# Tuning a minibinder against a DUF1330 protein

The starting design is a 63-residue minibinder that lays its first and third helices against a DUF1330 domain-containing protein from Actinomycetes, covering a helical stretch and a neighbouring strand.

Target sequence: MPKAYVVFTEAINDPDGMAEYSKLAMASFAGHTARPLAVGPATEVLEGEWHGNQTVILEFDSVEEAKAWYTSEAYAKAIPLRQAAADCNAAIITGF

Starting binder: EQEEEIKIFYEGFKAMIKKSIKNEDHKKMLLDLLDEAKAEAKTLREFYEAYLYILRLVLKYSQ

The predicted pose of the binder on its target:
Amino acid sequence: MPKAYVVFTEAINDPDGMAEYSKLAMASFAGHTARPLAVGPATEVLEGEWHGNQTVILEFDSVEEAKAWYTSEAYAKAIPLRQAAADCNAAIITGF
Amino acid sequence: EQEEEIKIFYEGFKAMIKKSIKNEDHKKMLLDLLDEAKAEAKTLREFYEAYLYILRLVLKYSQ
Repeated sequence: MPKAYVVFTEAINDPDGMAEYSKLAMASFAGHTARPLAVGPATEVLEGEWHGNQTVILEFDSVEEAKAWYTSEAYAKAIPLRQAAADCNAAIITGF
Repeated sequence: EQEEEIKIFYEGFKAMIKKSIKNEDHKKMLLDLLDEAKAEAKTLREFYEAYLYILRLVLKYSQ
């Protein structure tokens, strides 16, 4: 099955709120196939405009696993904290 | 309150390090850094900043 990647771009406006979110997000990974691949600002924007001051890339074993995590009860509790602390884009990208 | 929130975050990250890092020397180094971060952090925000730094090392050594 192809891997899946959840990509977040986060324009953080409340770092204390992001810390609260990150605590819950870390706890939400238990029982899921999430593997963090990258976290940080764009090292260098090569073309266009890059949204946010933090980009996160998470790898999952499949699109189904990424959706299961995103909609899990544990992660659902974290979403409002993330959205209150940052303007975000989030998308699932299917790998090969 | 802050201490309890830091503990929750610390335990989750500790488990991730143990799962992700196979080399025992690297695991010990990263767990020692995490323990130092927990001991030094006075607020959840301070621990979060240390977590980001340590997470990048975890990613480097999990390759």

The binder's first helix sits mainly over the target's Lys23 and Met26. Its third runs from the target's Pro15, on the helical side, to Pro36 through Val39 on the strand. All structures and outcomes here are computed, not measured. Each variant is compared with the incumbent, the best design so far, and mutations always refer to the binder.

## F9I + L44V + L59M

The binder's Phe9 rests on target Ser22, Lys23 and Met26, its Leu44 on target Ala19 and Glu20, and its Leu59 on the strand. Does changing all three bring stronger binding? No, predicted binding weakens. The variant has no reliable pose, and the loss cannot be assigned to one mutation.

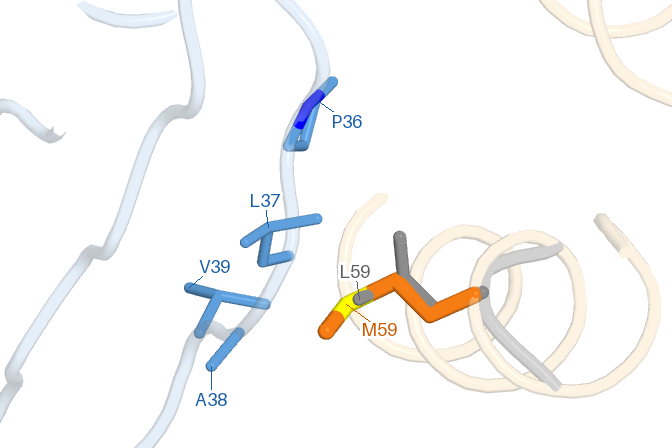
L59M is overlaid on the incumbent's pose, with the old side chain gray, the new one orange and target Pro36 through Val39 blue. Only one of the repeated predictions is pictured each time, with dashes for its possible hydrogen bonds; the description keeps to bonds found in a majority of the models.

## G12A + L55F + R56A

Binder Gly12 grazes target Met26, while binder Leu55 packs against target Val39 and binder Arg56 hydrogen-bonds to that valine's backbone. Do these mutations weaken or strengthen binding? They weaken it in the prediction, leaving no dependable pose to explain why.

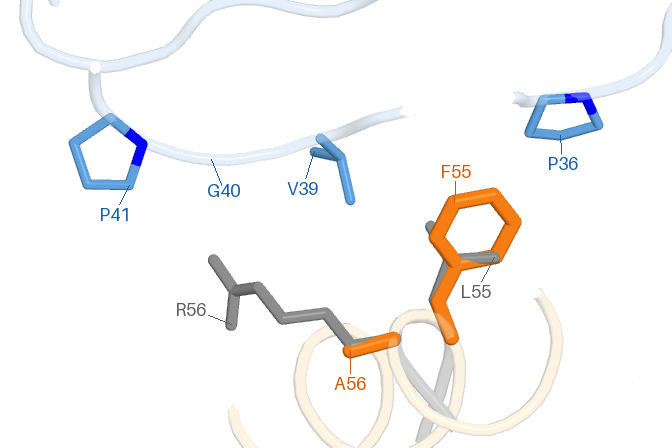
L55F and R56A are overlaid on the incumbent's pose near target Pro36 and Val39.

## L44K

Binder Leu44, in the third helix, lies against target Ala19 and Glu20. Would lysine be a step backward? Yes, modelled binding worsens. The pose is uncertain, but a charged side chain probably replaces leucine's nonpolar packing poorly, even with a glutamate nearby.

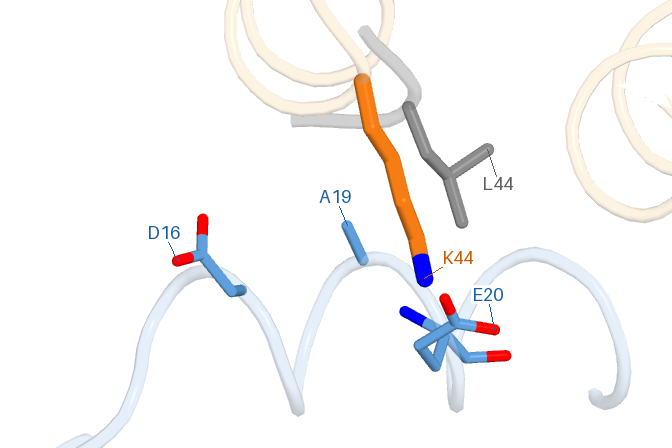
L44K is overlaid on the incumbent's pose beside target Asp16, Ala19 and Glu20.

## R56S

Binder Arg56 hydrogen-bonds to the backbone of target Val39. Is serine expected to increase affinity? No, a decrease is expected. Serine may be too short to reach that backbone, though there is no trustworthy pose to check.

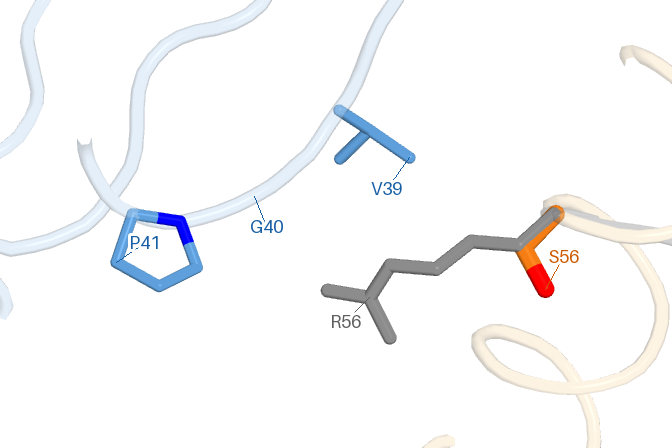
R56S is overlaid on the incumbent's pose beside target Val39, Gly40 and Pro41.

## S20V

Ser20, in the binder's first helix, makes no consistent target contact. Is valine a good idea or a bad one? A good one: predicted affinity rises, and this variant replaces the start as incumbent. Valine only brushes target Arg35 and Pro36, so a little extra nonpolar surface beside the strand is a tentative explanation.

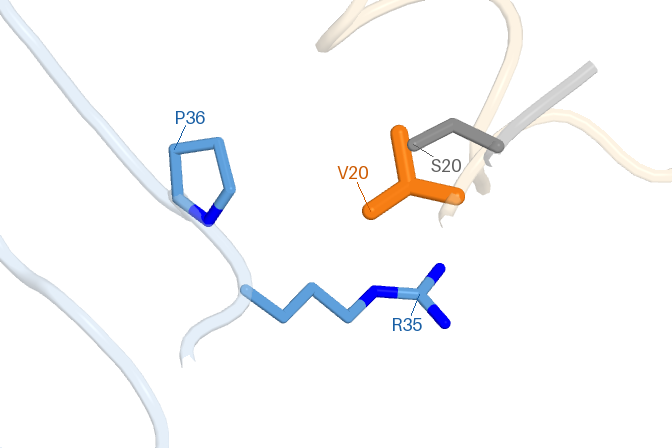
S20V is shown with target Arg35 and Pro36.

## L59I

Near the end of the third helix, binder Leu59 covers target Pro36, Leu37 and Ala38. Does isoleucine bring stronger binding? Yes, much stronger binding is predicted, and L59I joins S20V in the incumbent. Isoleucine keeps those contacts and adds target Val39. It is the same size as leucine but branches closer to the backbone, a shape that may fit the strand better.

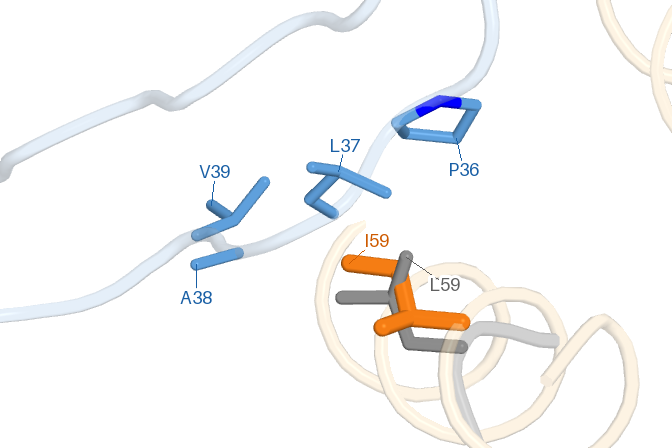
L59I is shown against target Pro36 through Val39.

## E5D + K19R + Y51F

Binder Glu5 forms a salt bridge with target Lys23, close to the like-charged target Glu20. Binder Lys19 hydrogen-bonds to the backbone of target His32, and binder Tyr51 leans on target Met26. Does this trio weaken or strengthen binding? It strengthens computed binding, and all three mutations carry forward.

The binder's Asp5 and Phe51 keep their predecessors' contacts, while its Arg19 bonds to the backbone of target Ala34 instead. That shift could help, as could shedding a hydroxyl near methionine, but no mutation is tested alone.

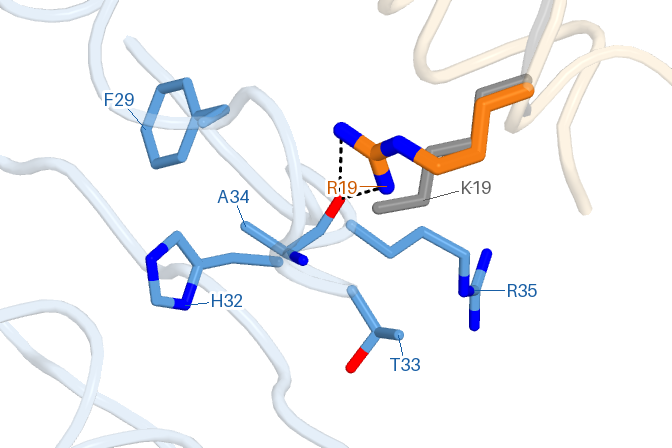
K19R is shown near target His32, Thr33 and Ala34.

## I8D + L44F + R45S

Binder Ile8 touches target Lys23, binder Leu44 meets target Ala19 and Glu20, and binder Arg45 rests on target Pro15 while pairing with target Asp16. Would replacing them be a step backward? Yes, predicted binding worsens sharply.

The aspartate only skims target Ala27, the phenylalanine trades target Glu20 for Lys23, and the serine finds no steady partner. Binder Asp5 also loses its salt bridge, so the damage may have several sources.

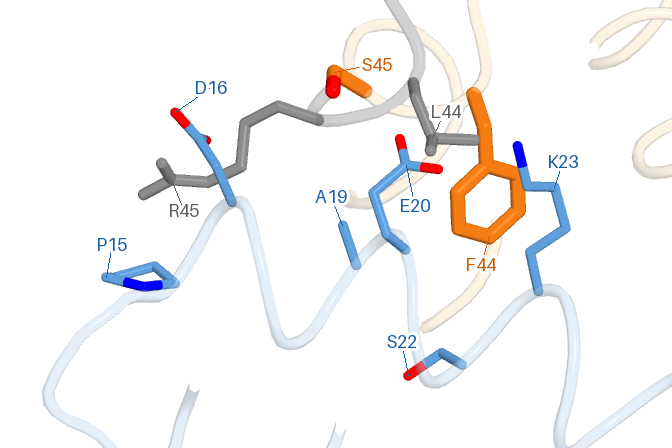
L44F and R45S are shown with target Pro15, Asp16, Ala19, Glu20 and Lys23.

## I8V

Binder Ile8 packs against target Lys23. Is valine expected to increase affinity? No, essentially no change is expected, and the incumbent stays. Valine keeps the contact, suggesting that isoleucine's extra carbon is dispensable.

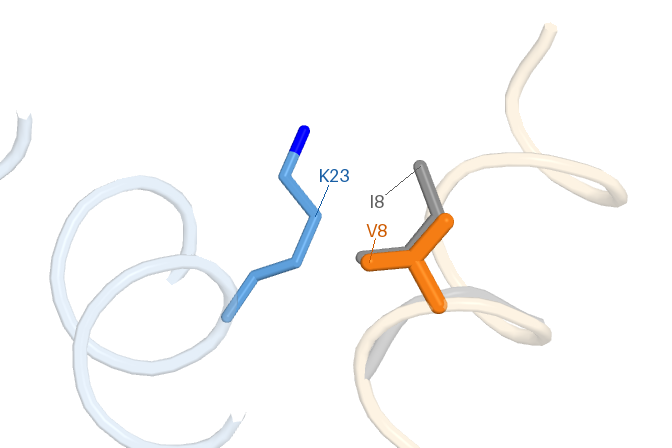
I8V is shown beside target Lys23.

## R45L

Binder Arg45 touches target Pro15 and forms a salt bridge with target Asp16. Is leucine a good idea or a bad one? Neither, really: modelled binding holds about steady, and arginine stays. Leucine keeps the proline contact without the salt bridge, so that charge pair may add little, or nonpolar packing may compensate.

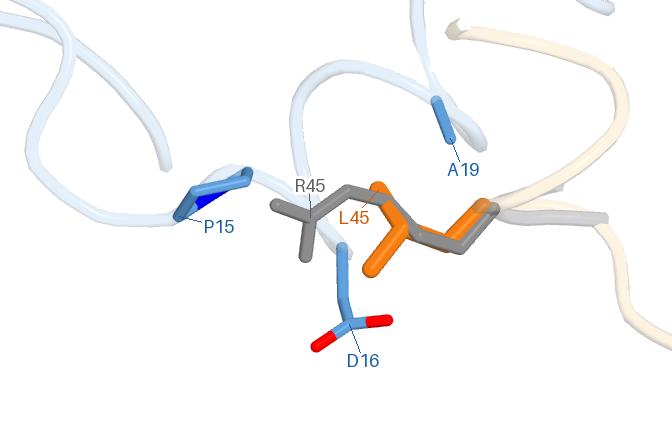
R45L is shown with target Pro15, Asp16 and Ala19.

## L44K + F51Y + I59M

Binder Leu44 sits on target Ala19 and Glu20, binder Phe51 on target Met26, and binder Ile59 on the strand. Does this combination bind more strongly than the incumbent? No, predicted binding is far weaker, with no reliable pose. L44K is unfavorable alone and is a likely contributor, but the other two may share the blame.

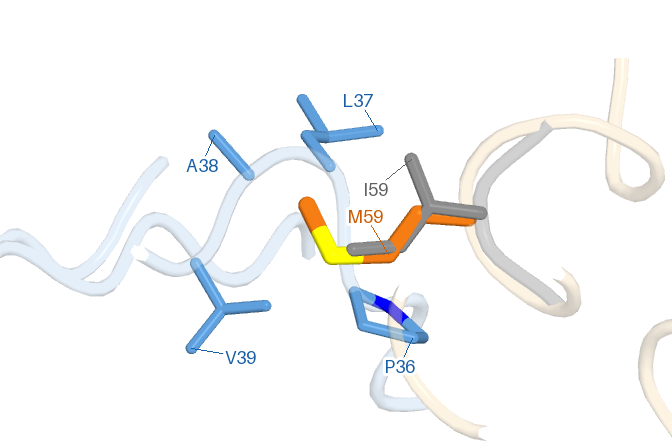
I59M is overlaid on the incumbent's pose at target Pro36 through Val39.

## L44A

Binder Leu44 spans target Ala19 and Glu20. Does trimming it to alanine weaken or strengthen binding? It greatly weakens computed binding. Alanine hardly reaches target Glu20, binder Arg45 loses target Pro15, and binder Tyr48 loses target Met18. Leucine seems to help seat this whole stretch of helix.

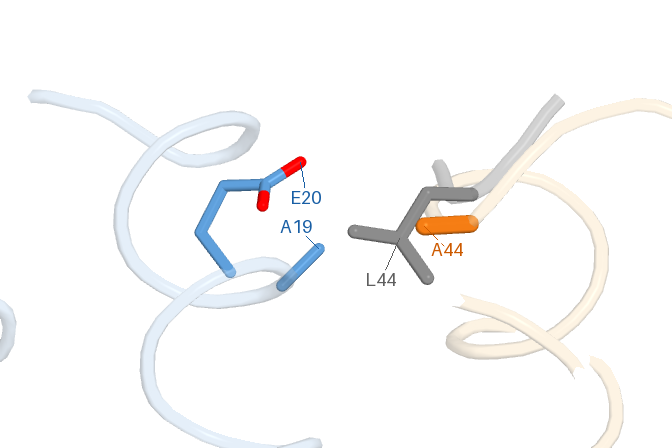
L44A is shown facing target Ala19 and Glu20.

## L55F

In the incumbent, binder Leu55 contacts target Pro36 and Val39. Would phenylalanine be a step backward? No, the prediction is more like standing still, so leucine remains. The ring keeps both contacts and also reaches target Met26. There appears to be room here, but touching more of the target brings no clear gain.

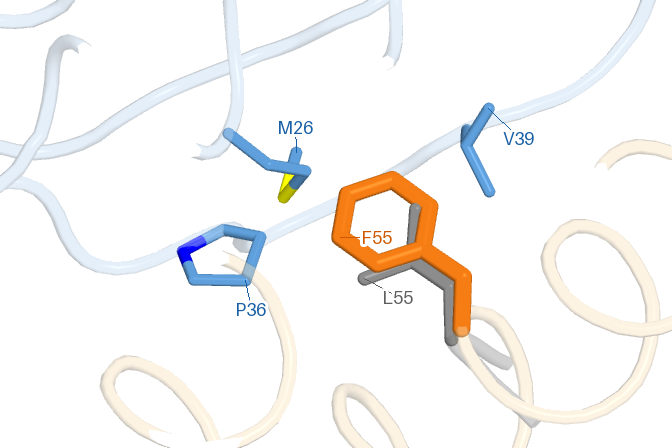
L55F is shown among target Met26, Pro36 and Val39.

## M16F + R19N + I59V

Binder Met16 nestles against target Met26, Phe29 and Pro36, binder Arg19 bonds to the backbone of target Ala34, and binder Ile59 covers the strand. Are these mutations expected to increase affinity? No, about the same affinity is expected, and none is kept.

Phenylalanine retains methionine's partners, asparagine merely grazes target His32, and valine covers only target Pro36 and Leu37. The lost hydrogen bond may matter little, or opposing effects may cancel.

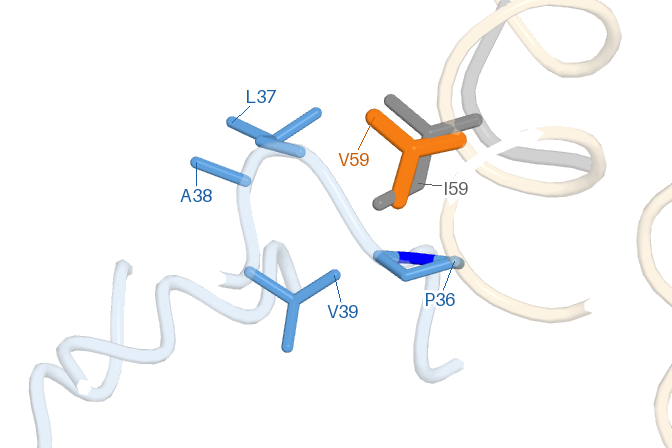
I59V is shown with target Pro36 through Val39.

## L44F

Binder Leu44 rests on target Ala19 and Glu20. Is phenylalanine alone a good idea or a bad one? A bad one: predicted binding drops steeply. The ring contacts target Ala19 and Lys23, while the binder's Ile8, Arg45 and Tyr48 lose their packing against target Lys23, Pro15 and Met18, respectively. Binder Tyr48 gains a hydrogen bond to target Ser22, but the bulky ring probably unsettles too much around it.

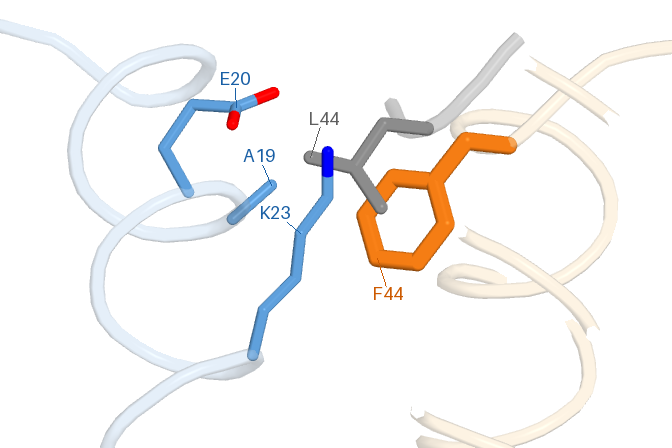
L44F is shown beside target Ala19, Glu20 and Lys23.

## I59V

Binder Ile59 lies across target Pro36 through Val39. Does valine alone bring stronger binding? No, predicted binding roughly matches the incumbent's, and isoleucine stays. Valine gives up target Val39 at no clear cost. This suggests that isoleucine's advantage over leucine owes more to branching at the beta carbon, which valine shares, than to that contact.

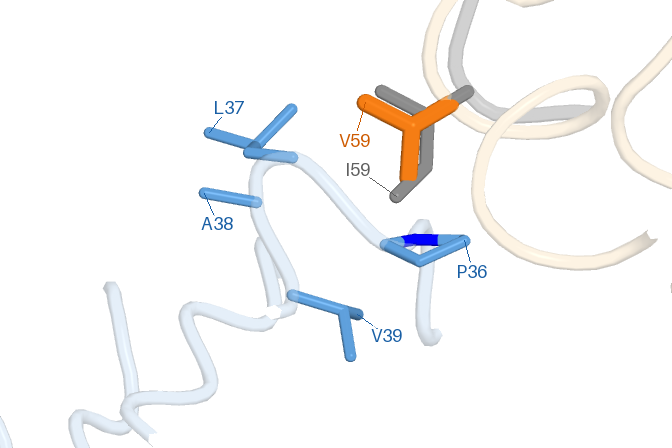
I59V is shown against target Pro36, Leu37, Ala38 and Val39.

## The best-ranked design

The best design carries E5D + K19R + S20V + Y51F + L59I and is predicted to bind far better than the start.

Final binder: EQEEDIKIFYEGFKAMIKRVIKNEDHKKMLLDLLDEAKAEAKTLREFYEAFLYILRLVIKYSQ

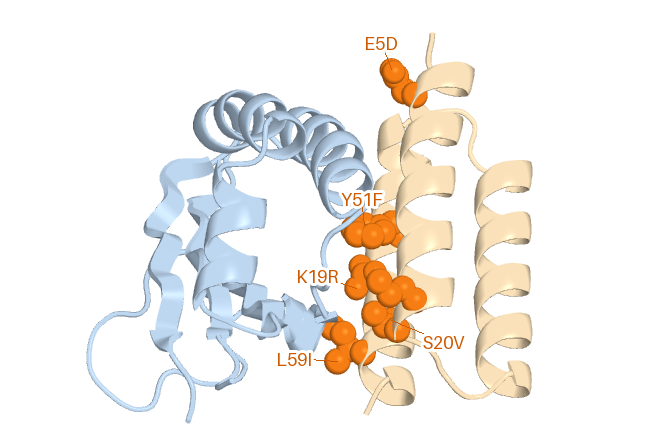
The whole complex shows the target in pale blue and the binder in pale orange, with side chains that differ from the start as orange spheres.

## What this target wants

The predictions favor closely fitted nonpolar side chains at two binder positions. Position 44 wants leucine against target Ala19 and Glu20. Position 59 wants a beta-branched residue, isoleucine or valine, against the strand. Valine at binder position 20 also helps beside that strand.

In the modelled interface, the binder's Phe9, Phe13, Met16 and Phe51 surround target Met26, and its Tyr48 lies on the target's helix, though their individual contributions are untested. Binder positions 8, 45 and 55 are more forgiving, accepting valine, leucine and phenylalanine, respectively.

The predictions argue against shortening binder Arg56 to serine, at least in the starting design. Above all, they favor keeping alanine, phenylalanine and lysine out of binder position 44, where both size and chemistry appear to matter.